Reading a minibinder's interface on RppH_4, one variant at a time

The target is the RppH_4 protein from Pseudomonadota; RppH proteins are Nudix-family enzymes that act on the 5' ends of RNA. Every structure and outcome here is a prediction model's view of the interface; nothing was measured in a lab.

Target sequence: MRERKAARLMVISPAKQVLLFRFVHKDGALAGRNYWATPGGGVEAGETYHSAAIRELREETGITVSGVGESVAERSFPLMLPSGETVLAIERYFVVRAPSEALSRAEWTAEETQVMADHRWWSAAELRTTTDTVWPQGLVEMLEDAGAF

Starting design, an 81-residue minibinder: SDEELKEEVIEVFRNATSPEELLGGLLELMEKIEEENDLDAAIFMYEQFVEFVSDIDDEDEDLFFEFIYSYKDLIRKLTRR

Co-folded model of the target and the binder:
Amino acid sequence: MRERKAARLMVISPAKQVLLFRFVHKDGALAGRNYWATPGGGVEAGETYHSAAIRELREETGITVSGVGESVAERSFPLMLPSGETVLAIERYFVVRAPSEALSRAEWTAEETQVMADHRWWSAAELRTTTDTVWPQGLVEMLEDAGAF
Amino acid sequence: SDEELKEEVIEVFRNATSPEELLGGLLELMEKIEEENDLDAAIFMYEQFVEFVSDIDDEDEDLFFEFIYSYKDLIRKLTRR
Repeated sequence: MRERKAARLMVISPAKQVLLFRFVHKDGALAGRNYWATPGGGVEAGETYHSAAIRELREETGITVSGVGESVAERSFPLMLPSGETVLAIERYFVVRAPSEALSRAEWTAEETQVMADHRWWSAAELRTTTDTVWPQGLVEMLEDAGAF
Repeated sequence: SDEELKEEVIEVFRNATSPEELLGGLLELMEKIEEENDLDAAIFMYEQFVEFVSDIDDEDEDLFFEFIYSYKDLIRKLTRR
């Protein structure tokens, strides 16, 4: 079974807030709905989950680290393609402690800003009470289990 | 071609009978768009998806996030060259 591997980053500020990006809907019916998700992306050819996590963190936030610890969570699900092929999507989550809330978008392309426009640092209390859509489901529990919240 | 890829995008939305089938079709098409290095087709696909998701229920959050993460990866690959 072919694997689609991704590394996700749970980036924690000194104030114990987690970084989420808001996915942009410029116009249309979704303009009043907010969708927030962790940074991260696919593992590329020749990468490990760890090296992908480091690369994606830098690309999306400007934060540079020399390494990440072991993943604290994994999720997987099968995807059936029209060809009849089944692909296993695998996500691994890494906790990263940021030195501050400062971010850099220097490596963002113009096309990426059409998809991810905003970021926000979220407390556990805010995550428990929000009516916005937050991904992954169970984010607060994952962070508490990892000792990051 | 760009026009053929855009027609394939339309066909995926027209033919899909479930959120899972739609996601699978779009993901497979992203692979073809990447192979042909066709940024315009990628953007067209994103625009169609945004119109489609205005009608989806909360139960389809998996579809939205899997598409969005995959599209973000695709766009980065297409614009690094």

The binder is a bundle of helices. Helix 4, which includes positions 58 to 80, supplies most of the modelled interface. Its F64 and F65 sit among target aromatics such as F23, Y35 and W135, Y69 reaches target T38, and K72 and R76 face target acids. Helix 2 lies near target L79 to S83, and helix 3 adds contacts at its edge. Each variant below carries several mutations to the current lead, which at first is this design.

1. Problem: G24L, Y69S and T79N are made together. On helix 2, G24 only grazes target M80, L81 and P82. On helix 4, Y69 packs against R8 and A37 and hydrogen-bonds to T38, side chain and backbone, while T79 packs against T109 and E111. Is there any binding penalty? Solution: Yes, a large one is predicted, and the current lead stays. The model settles on no clear pose, so no new contacts can be read. Serine lacks tyrosine's aromatic ring, which may matter, but the three mutations are not separated.

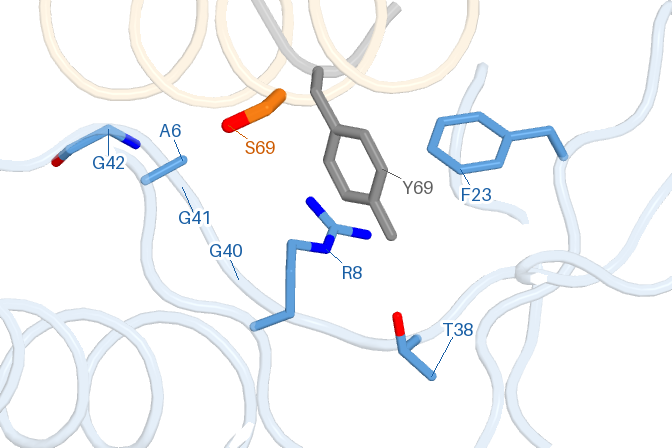
Y69S near target R8, F23 and T38, with the old side chain gray, the new one orange and the target's residues blue. Here and below, any dashes link polar atoms that lie close in one sampled model; the discussion ignores those that don't recur across predictions.

2. Problem: G24L returns, now with L26F on helix 2 and I56V in a loop. L26 has no steady target contact, and I56 only grazes R33. How should this variant rank against the current lead? Solution: Above it, by prediction, so it becomes the current lead. L24 now packs against target L79 and M80, while F26 and V56 touch nothing steadily. Binder L23 and L27 give up L79, and E31 adds a salt bridge with R4. A greasy leucine plausibly suits this greasy patch, though the gain belongs to the trio.

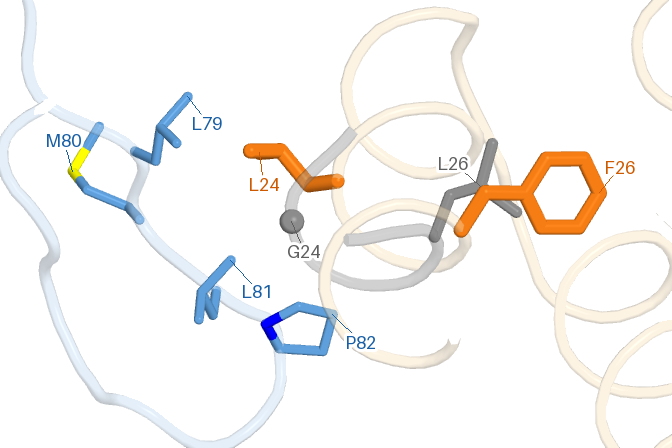
G24L and L26F near target L79, M80, L81 and P82.

3. Problem: The mutations are D62G, F65L and T79Y, all on helix 4. D62 packs against target F77 and W135, F65 against Y35, A37, T133 and W135, and T79 against E111. Predict the effect on complex formation. Solution: It is predicted to be disfavoured, and the lead stays. G62 just grazes W135, L65 keeps only W135, and Y79 adds T109 to E111. The likeliest reason is lost coverage: leucine has no aromatic ring and glycine has no side chain.

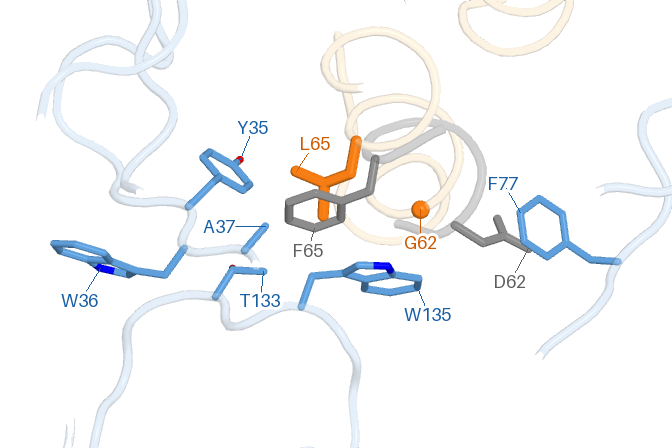
F65L and D62G near target Y35, F77, T133 and W135.

4. Problem: Helix 4 takes F64M, F65M and D73S. F64 packs against target V24 and Y35, and F65 sits as before. D73 packs against G41 and hydrogen-bonds to the backbone of G42, with the like charge of E56 nearby. Is the combination deleterious to binding? Solution: Yes, it is predicted to be deleterious, and the lead is unchanged. M64 keeps Y35, M65 keeps only W135, and S73 merely skims G41 and G42. Methionine is greasy but not aromatic, which may explain the thinner packing.

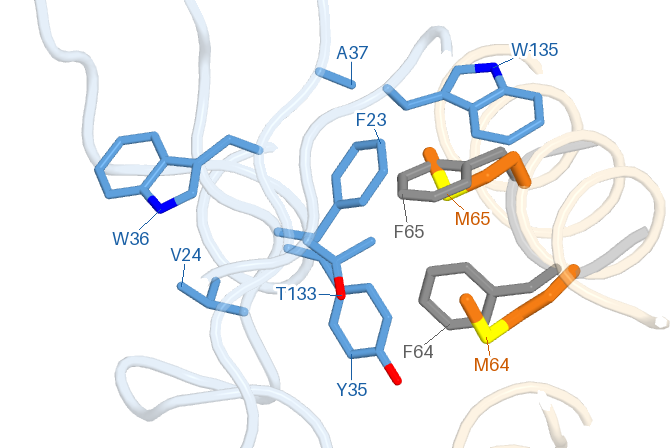
F65M and F64M near target V24, Y35, T133 and W135.

5. Problem: L39F sits on helix 3, E61D and Y69E on helix 4. L39 grazes target E111. E61 packs against T133 and W135 and hydrogen-bonds to Q137. Y69 holds R8, A37 and T38. Any binding penalty? Solution: A large one is predicted; the lead remains. F39 packs against E111, D61 keeps only Q137, and E69 forms a salt bridge with R8 but loses A37 and T38. The new charge pair apparently does not repay what the trio loses.

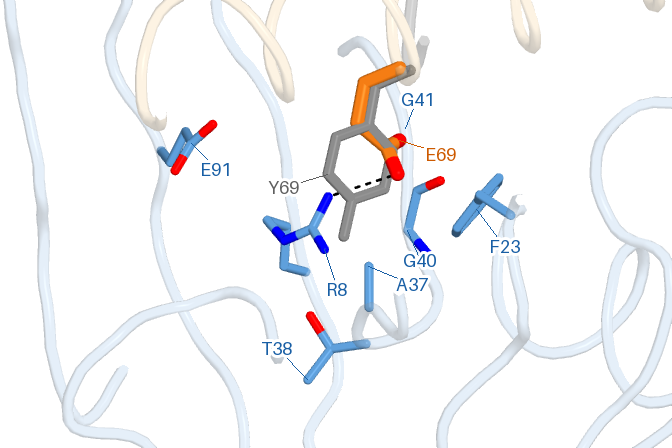
Y69E near target R8, A37 and T38.

6. Problem: L24F, L39V and F64V touch three helices. L24 packs against target L79 and M80, L39 grazes E111, and F64 packs against V24 and Y35. How should the variant rank against the current lead? Solution: About level, by prediction, so it is not carried forward. F24 keeps both L79 and M80, V39 has no steady contact, and V64 keeps Y35 alone. One greasy side chain replaces another at each position, which may be why little changes.

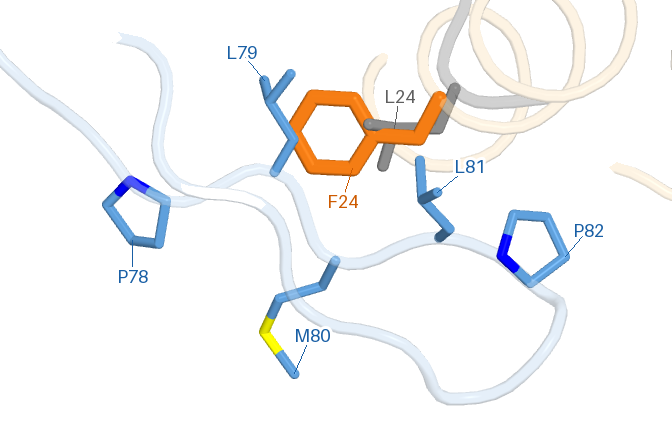
L24F near target L79, M80 and P82.

7. Problem: E61M, L63I and I68L all lie on helix 4. E61 packs against target T133 and W135 and hydrogen-bonds to Q137, L63 grazes L79, and I68 packs against F23 and V24. Predict the effect on complex formation. Solution: It is predicted to be favoured, and this variant becomes the current lead. M61 keeps T133 and W135 without the Q137 bond, I63 still grazes L79, and L68 keeps F23. Elsewhere, F49 now packs against L30, and D55 and D62 form salt bridges with R33 and R75. Uncharged methionine may suit W135 better than glutamate, but the trio shares the credit.

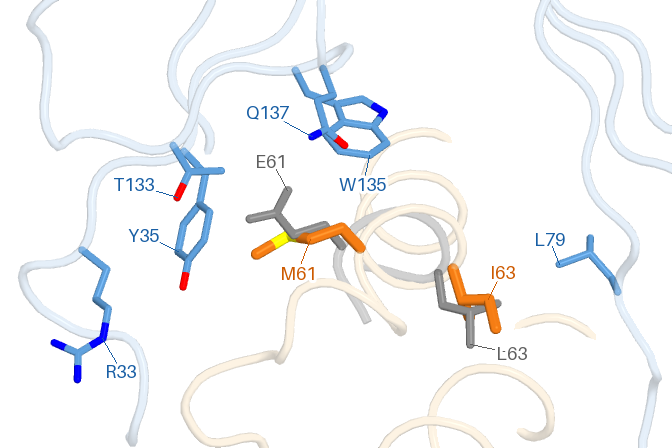
E61M and L63I near target L79, T133, W135 and Q137.

8. Problem: F65Y, K72R and R76L are made on helix 4. F65 packs against target F23, Y35, A37, T133 and W135. K72 forms a salt bridge with E60 and hydrogen-bonds to the backbone of G40. R76 forms salt bridges with E56, E59, E60 and E112, despite nearby R55. Is this deleterious? Solution: Yes, strongly so by prediction, and the lead stays. Y65 loses F23 but gains W36, R72 keeps K72's polar contacts, and L76 only packs against E112 and M116. Leucine cannot pair with the acids, a plausible cause.

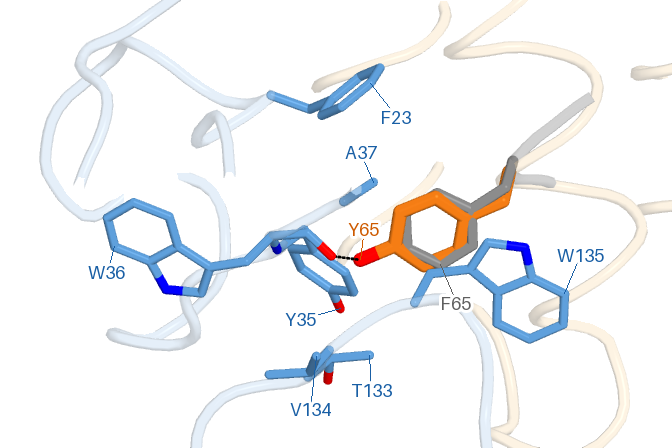
F65Y near target F23, Y35, W36 and W135.

9. Problem: E66T, Y69W and Y71R also fall on helix 4. E66 forms a salt bridge with target R4 and packs against F77, near the like charge of E91. Y69 touches R8, F23, A37 and T38, and Y71 packs against V115. Any binding penalty? Solution: Yes, a large one is predicted, and the lead holds. No clear pose emerges, so the contacts cannot say which mutation matters; threonine at least cannot keep the charge pair with R4.

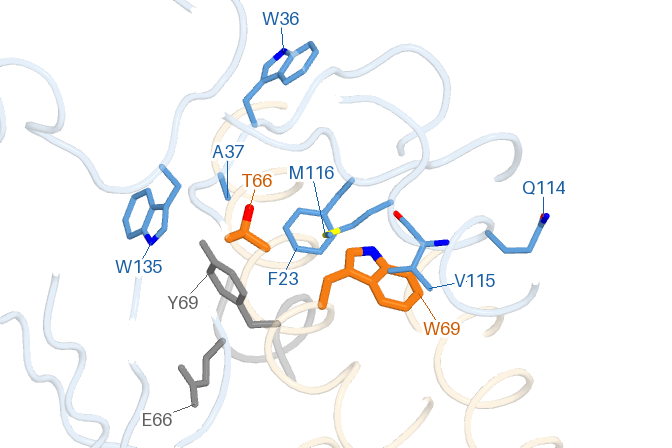
Y69W and E66T laid onto the earlier design's pose, near target F23, A37, V115 and W135.

10. Problem: E31V is on helix 2, F49R on helix 3 and F65L on helix 4. E31 forms a salt bridge with target R2, F49 packs against L30, and F65 fills its aromatic pocket. How should the variant rank? Solution: Far below the current lead, by prediction, so the lead stays. V31 touches nothing steadily, R49 grazes V24 and H25, and L65 keeps only F23 and W135. Valine has no charge to offer R2, and the other two positions also lose an aromatic ring.

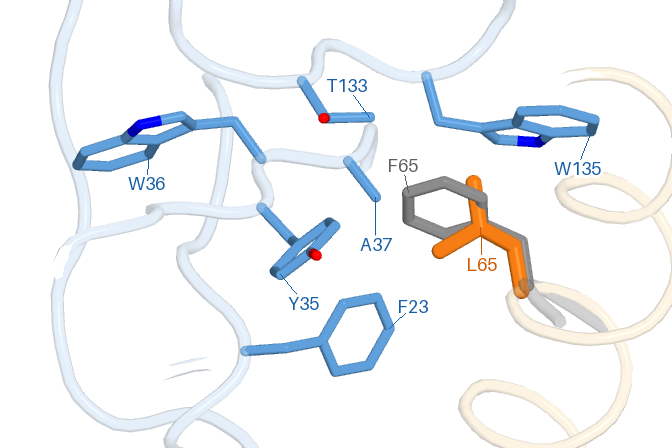
F65L near target F23, Y35, A37 and W135.

11. Problem: V50A is on helix 3, Y69F and Y71F on helix 4. V50 makes a backbone-to-backbone hydrogen bond with target A29, Y69 holds R8, F23, A37 and T38, and Y71 packs against V115. Predict the effect on complex formation. Solution: It is predicted to be essentially unaffected, and the lead is kept. A50 packs against H25, F71 keeps V115, and F69 keeps its packing and adds W135 but loses T38. Keeping the aromatic ring may be what protects position 69.

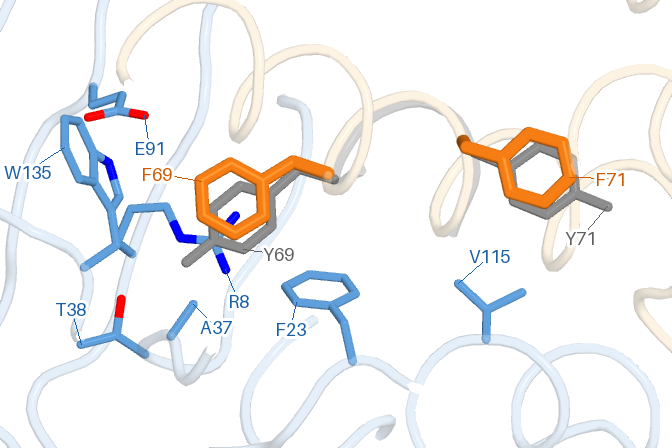
Y69F and Y71F near target R8, F23, T38 and V115.

12. Problem: K32E is on helix 2, E66Y and Y69S on helix 4. K32 has no steady target contact, E66 pairs with R4, and Y69 sits as before. Is the variant deleterious? Solution: Yes, by prediction, and the lead stays. E32 still touches nothing steadily. Y66 hydrogen-bonds to R4 and packs against F77, L79 and A89, while S69 keeps just a hydrogen bond to R8. Serine's small size probably costs packing at 69, though the mutations are not separated.

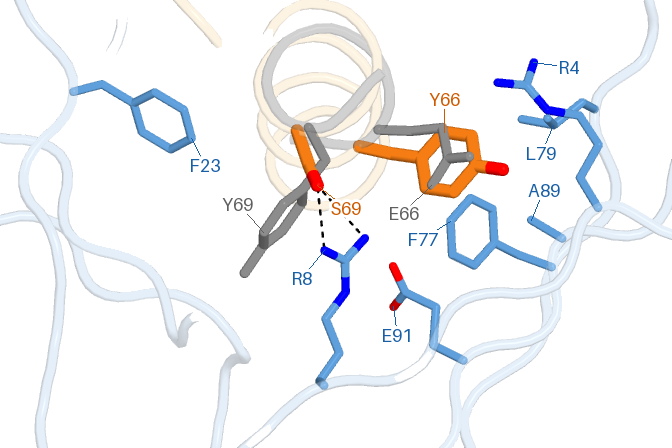
E66Y and Y69S near target R4, R8, F77 and A89.

13. Problem: L27Q is on helix 2, D62S and R76Y on helix 4. L27 grazes target R4 and L79, D62 forms a salt bridge with R75 and packs against F77 and W135, and R76 pairs with its cluster of glutamates. Any binding penalty? Solution: A large one is predicted, and the lead is unchanged. Q27 hydrogen-bonds to R4, S62 keeps its packing without the salt bridge, and Y76 packs against E59 and E112. Neutral side chains now stand where two charges were paired, a likely weakness.

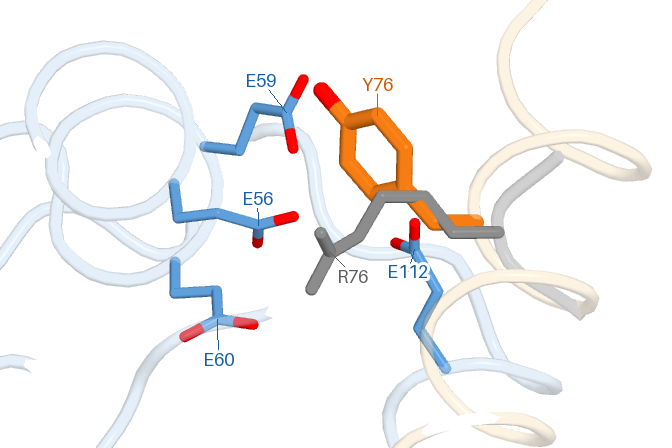
R76Y near target E56, E59, E60 and E112.

14. Problem: D62W, F65M and Y69V are combined on helix 4, where the old residues make the contacts already described. How should the variant rank against the current lead? Solution: Below it, by prediction, so the lead stays. W62 keeps W135 only, M65 keeps Y35, T133 and W135, and V69 keeps F23 alone. Valine is small and cannot hydrogen-bond to T38 through its side chain, which may contribute.

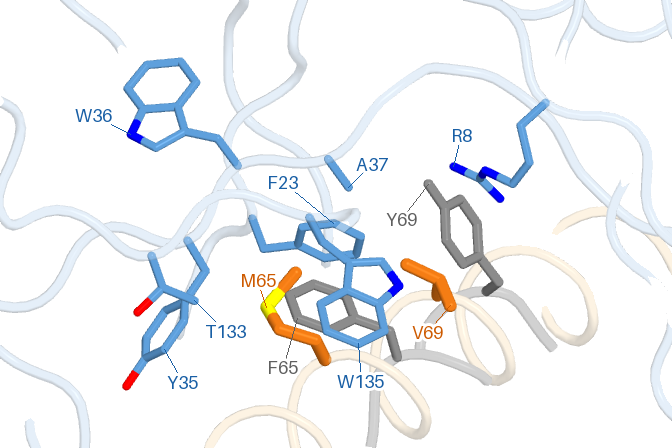
F65M and Y69V near target F23, Y35, T133 and W135.

15. Problem: V50A returns, with Y69K and D73R on helix 4. V50 bonds backbone-to-backbone with target A29, Y69 holds T38 and its neighbours, and D73 hydrogen-bonds to the backbone of G42 near E56 and E60. Predict the effect on complex formation. Solution: It is predicted to be strongly disfavoured, and the lead holds. A50 grazes H25 and A29, and K69 keeps only F23. R73 forms salt bridges with E44 and E59, yet sits near the like charge of R55. Lysine brings no aromatic ring to 69, a plausible part of the loss.

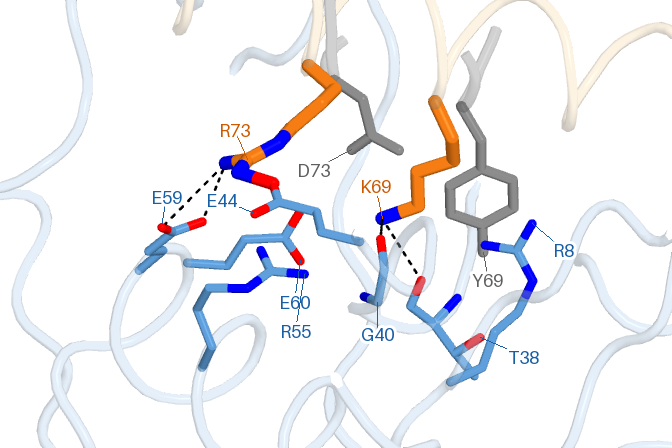
Y69K and D73R near target R8, T38, E44 and E59.

16. Problem: L27I is on helix 2, E51K on helix 3 and E66F on helix 4. L27 grazes target R4 and L79, E51 grazes G28 and A29, and E66 pairs with R4 near E91. Is the variant deleterious? Solution: No, it is predicted to be neutral, and the lead is kept. I27 grazes R4 and L81, K51 touches nothing steadily, and F66 packs against R4, F77, L79 and A89. Greasy packing may offset the lost charge pair.

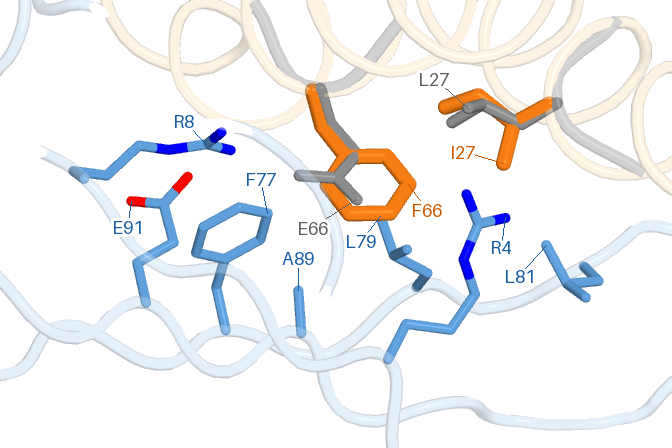
E66F and L27I near target R4, F77, L79 and A89.

17. Problem: E31D is on helix 2, F65Y and R76A on helix 4. E31 pairs with target R2, F65 fills its pocket, and R76 pairs with the glutamates. Any binding penalty? Solution: Yes, one is predicted, and the lead stays. D31 pairs with both R2 and R4. Y65 keeps its packing, adds W36 and hydrogen-bonds to the backbone of W36 and T133. A76 only packs against E112. Small, neutral alanine is the one clear loss, so it is the likelier cause.

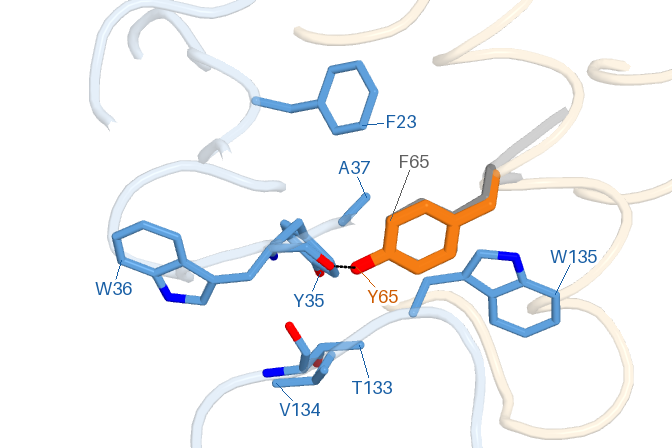
F65Y near target F23, W36, T133 and W135.

18. Problem: S54Y is in a loop, D62Y and Y71I on helix 4. S54 grazes target A29 and L30, D62 pairs with R75, and Y71 packs against V115. How should the variant rank? Solution: Level with the current lead, by prediction, so nothing is carried forward. Y54 grazes L30, I71 grazes V115, and Y62 packs against F77, L79 and W135. Tyrosine's aromatic packing may make up for the lost salt bridge.

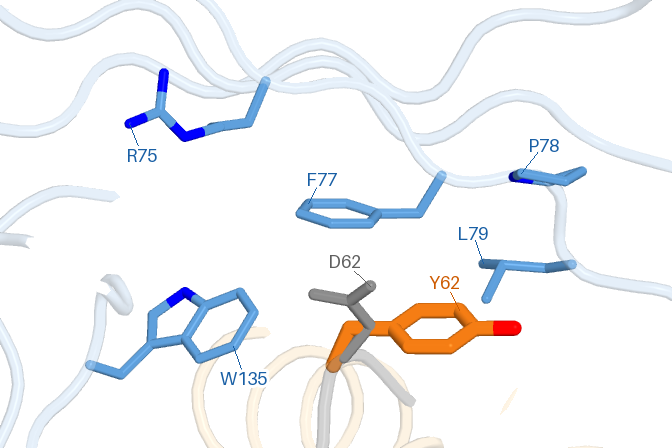
D62Y near target R75, F77, L79 and W135.

19. Problem: Y69E, I75K and R80N are made on helix 4. Y69 sits as before, I75 packs against target E111 and E112, and R80 grazes E59 and T109. Predict the effect on complex formation. Solution: It is predicted to be strongly disfavoured, and the lead stays. With no clear pose, the contacts do not explain why. Lysine's charge should suit the acids near 75, so the loss of tyrosine at 69 is a reasonable but unproven suspect.

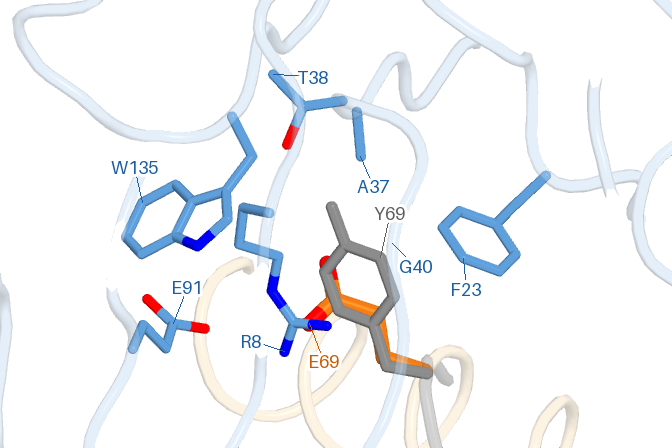
Y69E laid onto the earlier design's pose, near target R8, F23, T38 and W135.

The overall best is the variant from problem 7, which carries G24L, L26F, I56V, E61M, L63I and I68L and is predicted to bind better than the starting design.

Final design: SDEELKEEVIEVFRNATSPEELLLGFLELMEKIEEENDLDAAIFMYEQFVEFVSDVDDEDMDIFFEFLYSYKDLIRKLTRR

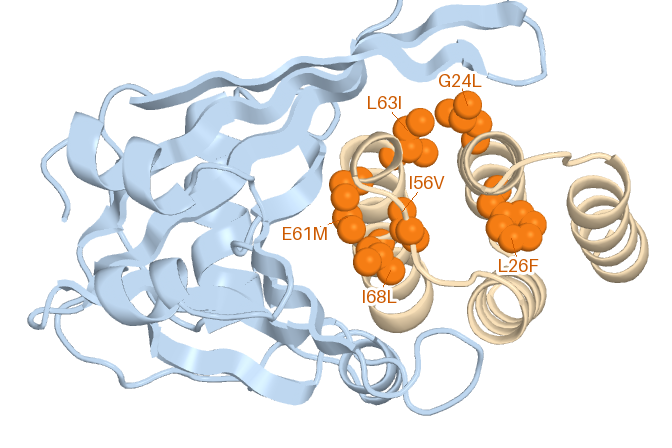
The whole final complex, target pale blue and binder pale orange, with the side chains that differ from the start as orange spheres.

What this target wants from a binder

The predictions favor a helix 4 with aromatic, acidic and basic side chains each in their place. Position 69 wants an aromatic ring: phenylalanine holds level, while serine, glutamate, valine and lysine appear only in variants that fall. Tryptophan there also falls, but in mixed company. Position 65 favors phenylalanine; leucine and methionine always accompany losses, and tyrosine is unresolved because R76 was lost both times.

Position 76 favors arginine, facing target E56, E59, E60 and E112; leucine, tyrosine and alanine all coincide with losses. Aspartate looks the safer choice at 73, and an acid at 31, opposite R2. Position 66 can pair with R4 through glutamate or, it seems, pack through phenylalanine. Position 62 accepts aspartate or tyrosine, while glycine, serine and tryptophan there come with losses.

Greasy side chains suit position 24, beside L79 and M80, and methionine at 61 belongs to the best design. Positions 64 and 71 look more forgiving of greasy swaps. The main things to avoid are stripping the ring from 69 or 65 and removing the positive charge at 76. Since mutations always came in groups, these remain leanings, not proofs.